Redesigning an antibody Fv against an RNA 2',3'-cyclic phosphodiesterase

The target is RNA 2',3'-cyclic phosphodiesterase from Micrococcales: MRLFAAIRPPAPVLAHLGAATTALRLGAGAPLRWVPVEQQHVTVAFFGELPDGAASDLQDPLARLVAGFAPLELRLRGAGEFAGRSLWVGVADGGTADGGAGGGGAATGAHARADDLARLLALMAAADDLPDAQVRERRRAHLSVARHSRRAADVDLGGLARVLSVYSGPAWVADSVELVSSRLGAGPGGGPLHEVIDTYPLRGYDA

The starting Fv, numbered sequentially along each chain, is: VH: EVQLVESGGGLVKPGGSLKLSCAASGFTQTSYSQSWVRQTPEKRLELVAHISGGGGRTYYPDTVKGRFTISRDNAKNTLYLQMSSLKSEDTAMYYCTRGKWLDYYFDYWGQGTTLTVSS VL: DIVMTQSHKFMSTSVGDRVSITCKASQDVGKYVAWYQQRPGQSPKLLIYSASNRFTGVPDRFTGSGSGTDFTFTISSVQAEDLAVYYCQQYNSKPLTFGGGTKLEIK

Folding the sequences together gives this model.
């Protein structure tokens, strides 16, 4: 099975993103393989292909690591593409709304921290130090929304990313990390099947 | 130079107890899984205990569950197998092995130590 | 428990021959199969992991293939020092289980 650790934005946040991408999904981006909403996530760590028994052996080390980080107030903001392969939206601090015209006072204002993106990146870096974790050269916190396919050879991913570059979503508090398995070809339409193996709270304990 | 050296084998009566040791060197124990694998007189190989890297989660097949206990002393770089309620079918060569933390093939094996359970 | 079956307990060959040893899993184990060599009087030694990857220092004449339930270990040109028992092992699921072994003999 393929194993990864991820933060899942809540349904209202993903619905807001879905509304912002509707014109692209129905228009110029229609040939892309759009990521189903139930599979949209922010990857914390990627472990790759491992035996099925590995999931149980990851539980305690991953829980201990994740418990060392406090809950994170985040938002989805901006967009990019990766080498013509995928379209993604970025992750930003959820707290101070000085970058947005809409003001900051979300329902989660009590959780806002100016450096929560930096703390997310520190969590991702710490998770890459786990044995058998795949080390990432590019630690950009993001959520993939669509992938290139053979049908989409003529789609301008850079143009779509520029359209989404002004996107700014609502804030949420990430209070857990999920361990997820992915089985290629086992999902709807012959795509991946994602299965949540376990969930680990962000507690803020000093490790 | 990874080395695994087993000791503590011998002759034991049915119902008896024995503790095997495996001195490990050349690697950081907590970054690897370790196991005890036995080879019966019929030359069959059988896992009898496994301890994972990182968290130290243990696993035992039903044939030995409740009778055998695997443990590690990381300060001494030593793996142990405590065996109790021994049966004649526990007679085997016992190997100490190493595997990757999450990938459970055995890349290094010790020379083995023999347990004989006989009246 | 996943049963690993090596259908041939013994195989005879000659130096220079190509020989293939098979192993069948009772359930899908993906690519998570290893092959071990045990020479007379020695401990088992890892040759192949992940069905087809040679371990460090293993000669090119040793190869593995397969996925799912059917696995093959091949020696492309047998040498005298290859006289041994060969074991497959699945490591997809606990308990980790071994095949019964195939003893390779020279005619």
């Amino acid at each position: 099975m393929r194993l990864f650790a991820a933060i899942r934005p809540p349904a209202p946040v993903l619905a807001h993103l879905g509304a912002a991408t509707t014109a692209l999904r129905l228009g110029a981006g229609a040939p892309l393989r759009w990521v189903p909403v139930e599979q949209q996530h922010v990857t914390v760590a990627f472990f790759g292909e491992l035996p099925d028994g590995a999931a149980s052996d990851l539980q305690d080390p991953l829980a201990r690591l994740v418990a060392g980080f406090a809950p994170l107030e985040l938002r989805l903001r901006g967009a990019g593409e990766f080498a013509g392969r995928s379209l993604w939206v970025g992750v930003a601090d959820g707290g101070t709304a000085d970058g947005g015209a809409g003001g900051g006072g979300a329902a989660t204002g009590a959780h806002a921290r100016a450096d929560d993106l930096a703390r997310l990146l520190a969590l991702m870096a710490a998770a890459d130090d786990l044995p058998d974790a795949q080390v990432r050269e590019r630690r950009r916190a993001h959520l993939s929304v669509a992938r290139h396919s053979r049908r989409a050879a003529d789609v301008d991913l850079g143009g779509l990313a520029r359209v989404l570059s002004v996107y700014s979503g609502p804030a949420w508090v990430a209070d857990s990390v999920e361990l997820v398995s992915s089985r290629l070809g086992a999902g709807p339409g012959g795509g991946p099947l994602h299965e949540v193996i376990d969930t680990y709270p962000l507690r803020g304990y000093d490790a | 130079e990874v080395q695994l050296v087993e000791s503590g084998g011998g002759l034991v009566k049915p119902g008896g107890s024995l503790k095997l040791s495996c001195a490990a060197s050349g690697f950081t124990q907590t970054s690897y899984s370790q196991s005890w694998v036995r080879q019966t007189p019929e030359k069959r190989l059988e896992l009898v205990a496994h301890i994972s890297g990182g968290g130290g989660r243990t696993y035992y097949p039903d044939t030995v569950k409740g009778r055998f206990t695997i443990s590690r002393d990381n300060a001494k770089n030593t793996l142990y197998l405590q065996m109790s309620s021994l049966k004649s079918e526990d007679t085997a060569m016992y190997y100490c092995t190493r595997g990757k933390w999450l990938d459970y093939y055995f890349d290094y094996w010790g020379q083995g130590t023999t347990l004989t359970v006989s009246s | 428990d996943i049963v690993m079956t090596q259908s041939h307990k013994f195989m005879s060959t000659s130096v220079g021959d190509r020989v293939s040893i098979t192993c069948k899993a009772s359930q899908d184990v993906g690519k998570y199969v290893a092959w071990y060599q045990q020479r007379p009087g020695q401990s088992p030694k890892l040759l192949i992991y992940s069905a087809s990857n040679r371990f460090t220092g293993v000669p090119d004449r040793f190869t593995g293939s397969g996925s799912g339930t059917d696995f093959t270990f091949t020696i492309s040109s047998v040498q005298a020092e290859d006289l041994a028992v060969y074991y497959c092992q699945q490591y997809n699921s606990k308990p980790l289980t071994f095949g019964g072994g195939t003893k390779l003999e020279i005619k």

Everything said here about structure and binding comes from computational prediction, not measurement.

Following VH Y104Q/VL Y32E, predicted binding is greatly reduced, and no reliable pose emerges. In the starting design, VH Tyr104 in CDR-H3 lies against target Pro51, Gly53 and Ala54 and hydrogen-bonds to Asp57 and the Gly53 backbone. VL Tyr32 in CDR-L1 covers target Leu50 and Pro51 and hydrogen-bonds to the Leu50 backbone. Flexible polar side chains are probably poor substitutes for rings on this largely nonpolar patch.

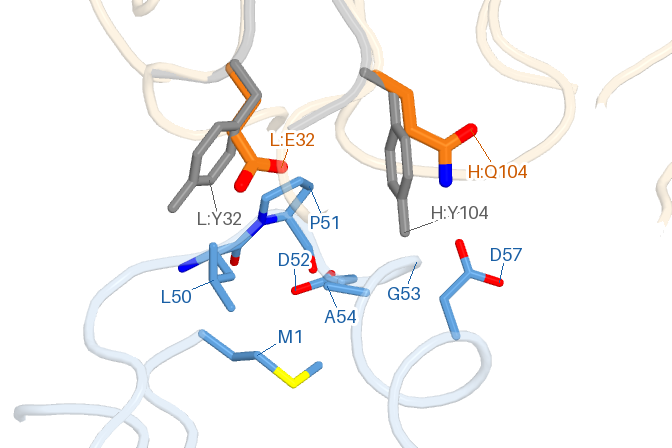
VH Y104Q/VL Y32E overlaid on the starting pose near target Leu50, Pro51 and Asp57, with old side chains gray, new ones orange and target residues blue. The close-ups each come from a single predicted structure, whose polar contacts are dashed; only those that persist from model to model count as bonds in the text.

The VH R57K/VL N92H mutant is a far weaker predicted binder than the current lead, still the starting design, and has no dependable pose. VH Arg57 hydrogen-bonds to target Gln59 and the Ser56 backbone. VL Asn92 in CDR-L3 bonds to Asp52 and Gly53, partly backbone to backbone. A bulkier histidine may disturb that close fit, though either change could be responsible.

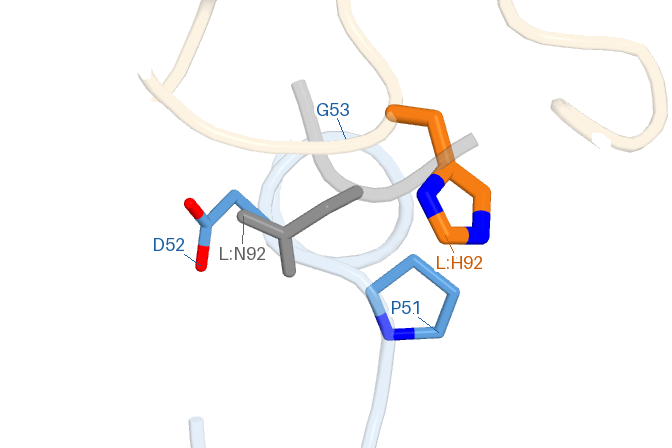
VL N92H beside target Pro51, Asp52 and Gly53.

Introduce VH S52T/VH L102Q/VL N92L and you get a steep decline in predicted binding, with no trustworthy pose. VH Ser52 rests on target Asp57, while VH Leu102 nestles among Leu50, Ala54, Asp57, Leu58 and Asp132. Glutamine would put a polar amide between the target's leucines, and leucine at VL 92 cannot make side-chain hydrogen bonds.

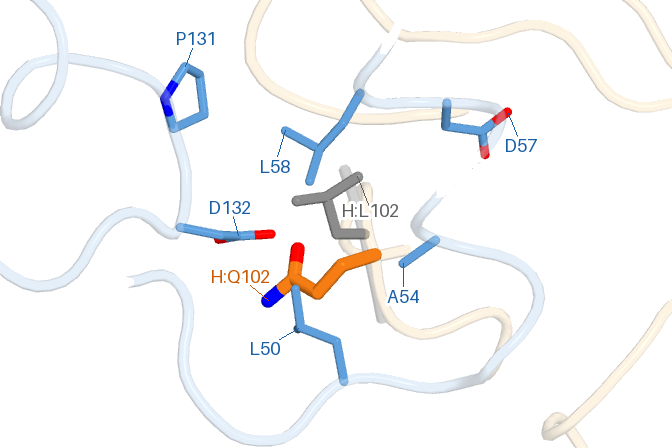
VH L102Q overlaid on the starting pose among target Leu50, Ala54 and Leu58.

After VH Y104G/VL Y32S, modelled binding drops sharply and the pose is uncertain. Both rings flanking target Pro51 are gone, and such small replacements presumably leave that surface uncovered.

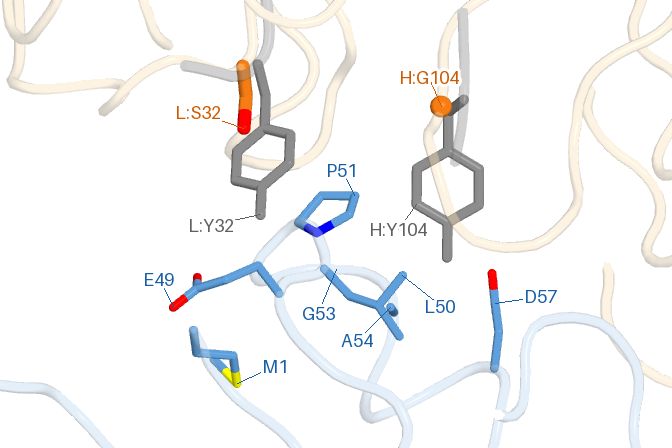
VH Y104G/VL Y32S overlaid on the starting pose near target Leu50, Pro51 and Ala54.

The VH R57N/VH Y104K/VL K94H mutant is expected to bind far more weakly than the lead and cannot be placed with confidence. VL Lys94 forms a salt bridge with target Asp57, which a mostly neutral histidine is unlikely to keep. Lysine at VH 104 might supply that charge but lacks tyrosine's flat face, and asparagine at VH 57 has less reach than arginine.

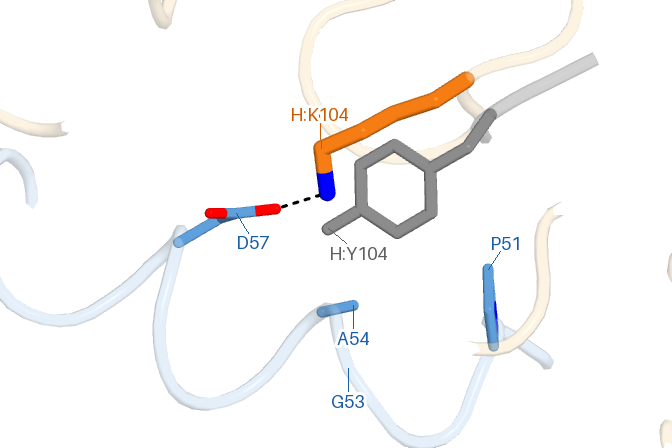
VH Y104K near target Pro51, Gly53, Ala54 and Asp57.

Make VH S52Y/VL Y32W and there is no real shift in predicted binding, so the lead stays. VL Trp32 loses the hydrogen bond to target Leu50 but covers Glu49, Leu50 and Pro51, and VL Lys31 gains a salt bridge to Glu49. Meanwhile, VH Tyr52 only grazes Asp57, and VH Tyr104 loses hold of Pro51 and Gly53. Gains and losses may cancel.

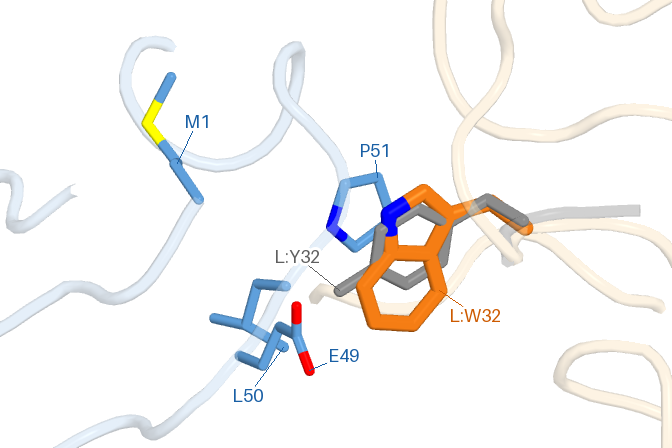
VL Y32W beside target Glu49, Leu50 and Pro51.

Following VH Y104T/VL Y32K, computed binding falls steeply, leaving no credible pose. Neither threonine nor lysine offers a ring to lay against target Pro51. Because these positions change together, their shares of the loss are unknown.

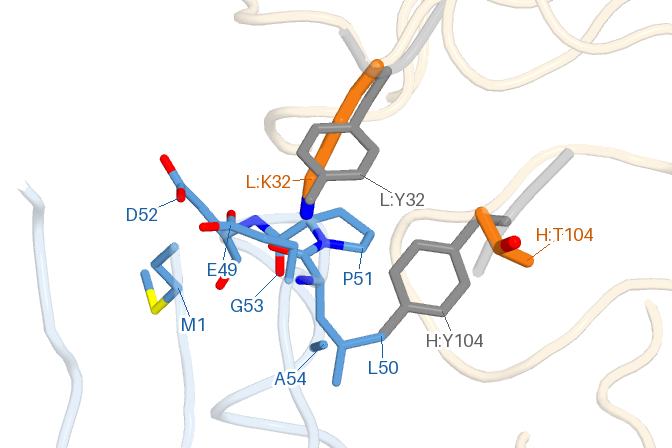
VH Y104T/VL Y32K overlaid on the starting pose near target Leu50, Pro51 and Gly53.

The VH G54L/VH W101F mutant is a stronger predicted binder and becomes the current lead. The glycine in CDR-H2 had no lasting contact, whereas VH Leu54 reaches target Pro61 on the helix. VH Trp101 lay against Pro61, Leu130 and Pro131; the smaller phenylalanine keeps Pro131 and adds a hydrogen bond from its backbone to Asp132. The two may share this nonpolar surface better than tryptophan covers it alone.

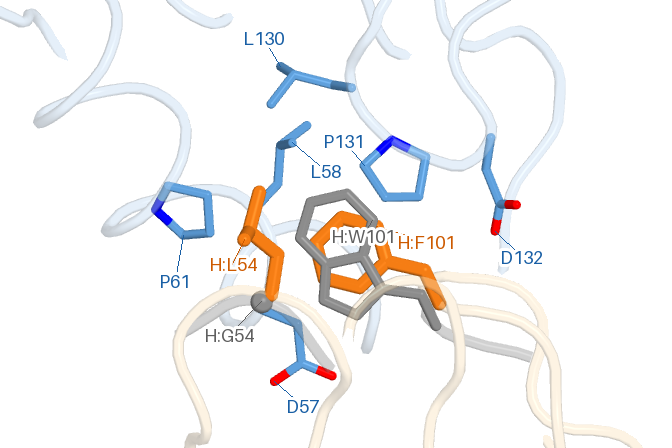
VH G54L/VH W101F near target Pro61, Pro131 and Asp132.

Add VH G55M/VL Y32F and you get an improvement in predicted binding, so both changes are carried forward. Where glycine only brushed the helix, VH Met55 stretches over target Asp60, Pro61 and Arg64. VL Phe32 gives up the hydrogen bond to Leu50 but lies against Glu49, Leu50 and Pro51. As with tryptophan, this suggests that the ring matters more than the hydroxyl.

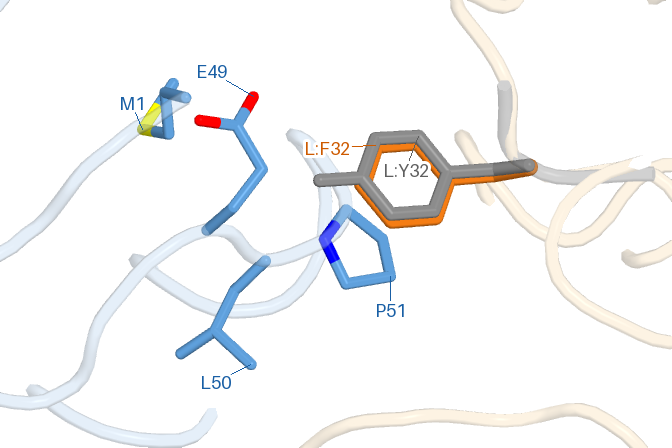
VL Y32F beside target Glu49, Leu50 and Pro51.

With VH R57K/VH D103N, predicted binding is essentially unaltered, and the lead stands. VH Arg57 is only loosely engaged in this lead, and lysine hydrogen-bonds to the target's Ser56 backbone. VH 103 stays peripheral, while VH Phe101 loses a contact with Pro61 and VH Leu102 one with Asp57. That lysine is tolerated here points to VL N92H as the earlier culprit, although the background differs.

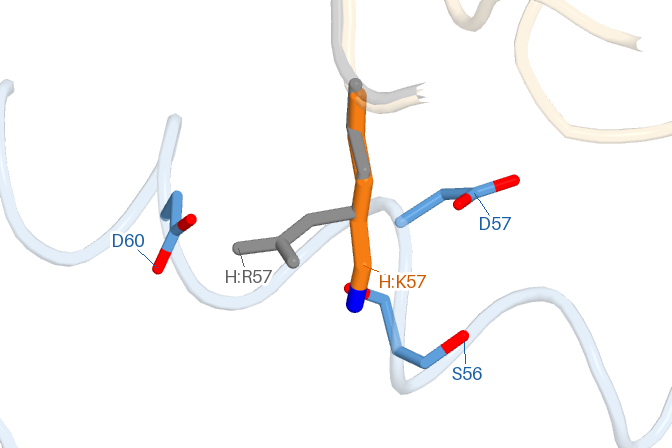
VH R57K near target Ser56, Asp57 and Asp60.

The VH S31R/VH F106M/VL S93V mutant is predicted to bind more strongly and takes over as lead. VH Arg31 in CDR-H1 keeps serine's contact with target Pro131 and also reaches the Asp129 backbone with a hydrogen bond. VL Val93 just skims Asp52 and Gly53, VH 106 has no stable target contact before or after, and VH Phe101 leaves Pro61. The new bond is the most visible explanation, but its effect is not isolated.

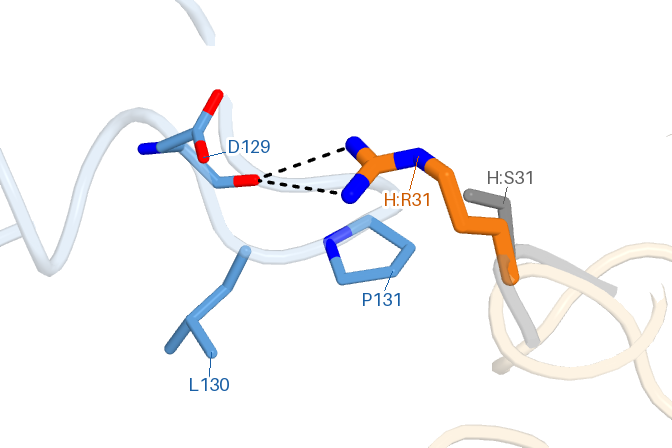
VH S31R beside target Asp129, Leu130 and Pro131.

Introduce VH S52R/VH L54I and predicted binding declines, so neither is kept. VH Arg52 gains a salt bridge to target Asp57, but VH Ile54 loses leucine's contacts with Pro61 and Pro131, perhaps because it branches closer to the backbone. Although VH Phe101 regains Pro61, VH Met55 slips off it, VH Arg57 off Ser56 and VH Tyr104 off Ala54. The added charge pair apparently cannot repay the lost packing.

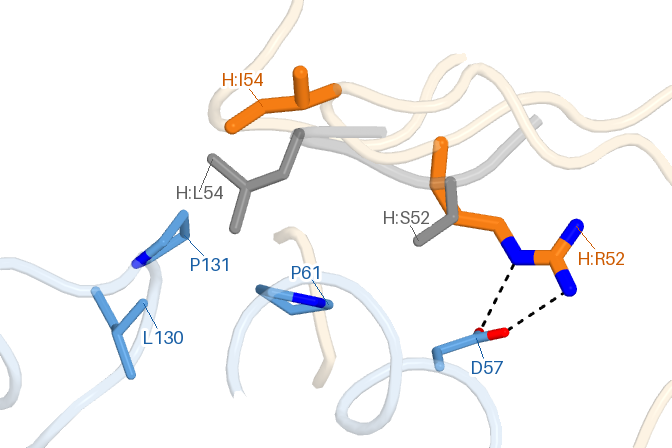
VH S52R/VH L54I near target Asp57, Pro61 and Pro131.

Following VH R57Y/VH L102A/VL F32T, modelled binding is much reduced. VH Tyr57 trades arginine's contact with target Ser56 and salt bridge to Asp57 for a hydrogen bond to Asp60. VH Ala102 retains Ala54, Leu58 and the backbone bond to Asp132 but no longer reaches Leu50 or Asp57, and VL Thr32 touches only Pro51. Neighbors gain some contacts and lose others, but thinner coverage of Leu50 is a plausible cost.

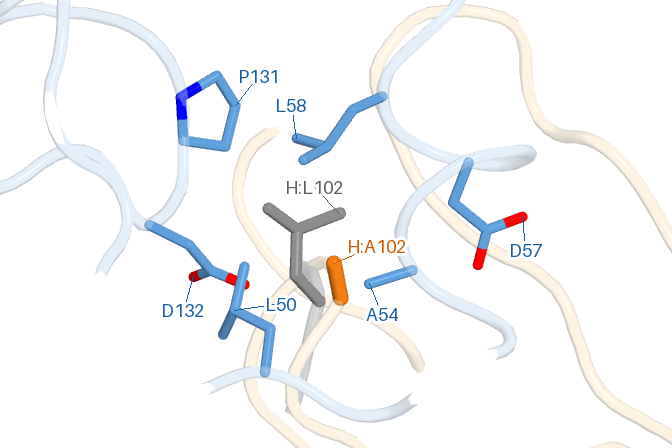
VH L102A among target Leu50, Ala54, Leu58 and Asp132.

The VH R31N/VH L102S mutant is a far weaker predicted binder than the lead. VH Asn31 loses both target Asp129 and Pro131. VH Ser102 adds a hydrogen bond to Asp132 but packs only against Ala54, and VH Leu54 comes off both prolines. Together with the glutamine and alanine mutants, this suggests that VH 102 needs nonpolar bulk.

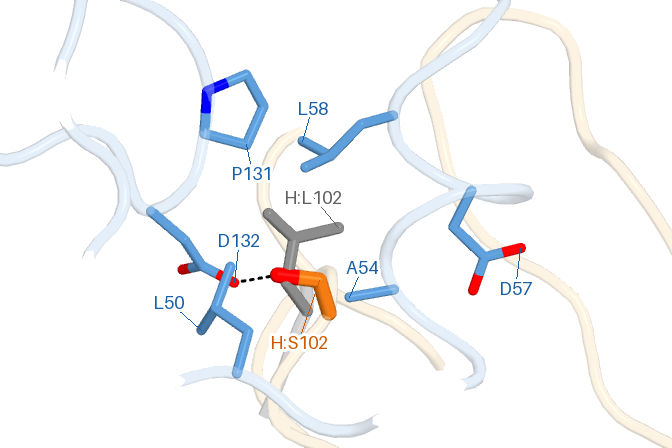
VH L102S among target Leu50, Ala54, Leu58 and Asp132.

Make VH M55Q/VL K31N and predicted binding hardly shifts, so the lead is retained. VH Gln55 still lies on target Pro61 and Arg64, though not Asp60, suggesting that length matters more here than a nonpolar tip. VL 31 loses only a faint contact with Glu49, and VH Arg57 gains a hydrogen bond to the Ser56 backbone.

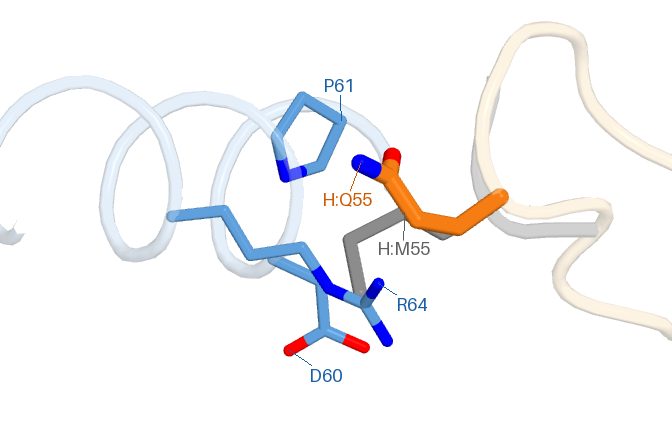
VH M55Q beside target Asp60, Pro61 and Arg64.

The best design carries VH S31R/G54L/G55M/W101F/F106M and VL Y32F/S93V. It is predicted to bind far better than the starting Fv, with a confidently modelled interface.

Its sequence is: VH: EVQLVESGGGLVKPGGSLKLSCAASGFTQTRYSQSWVRQTPEKRLELVAHISGLMGRTYYPDTVKGRFTISRDNAKNTLYLQMSSLKSEDTAMYYCTRGKFLDYYMDYWGQGTTLTVSS VL: DIVMTQSHKFMSTSVGDRVSITCKASQDVGKFVAWYQQRPGQSPKLLIYSASNRFTGVPDRFTGSGSGTDFTFTISSVQAEDLAVYYCQQYNVKPLTFGGGTKLEIK

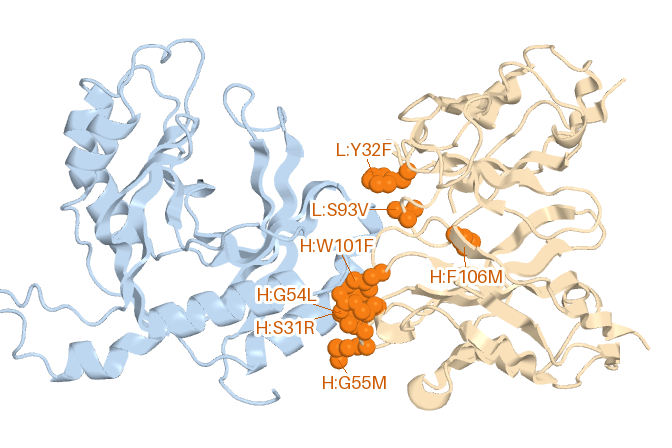
The final complex, with the target pale blue, the Fv pale orange and side chains that differ from the start as orange spheres.

The predictions favor a core of leucine at VH 102, between target Leu50, Ala54 and Leu58, and aromatic rings at VH 104 and VL 32, around Pro51. They also favor keeping VL Asn92 against Asp52 and Gly53, and VL Lys94 and a basic residue at VH 57 near Asp57. Around that core, they prefer VH Leu54 and VH Phe101 on the Pro61 and Pro131 surface, a long side chain at VH 55, and VH Arg31 reaching the Asp129 backbone. Every mutant combines changes, so these preferences are inferences. The main things to avoid are shrinking the core side chains, replacing them with flexible polar ones, and giving up packing for an extra hydrogen bond or salt bridge.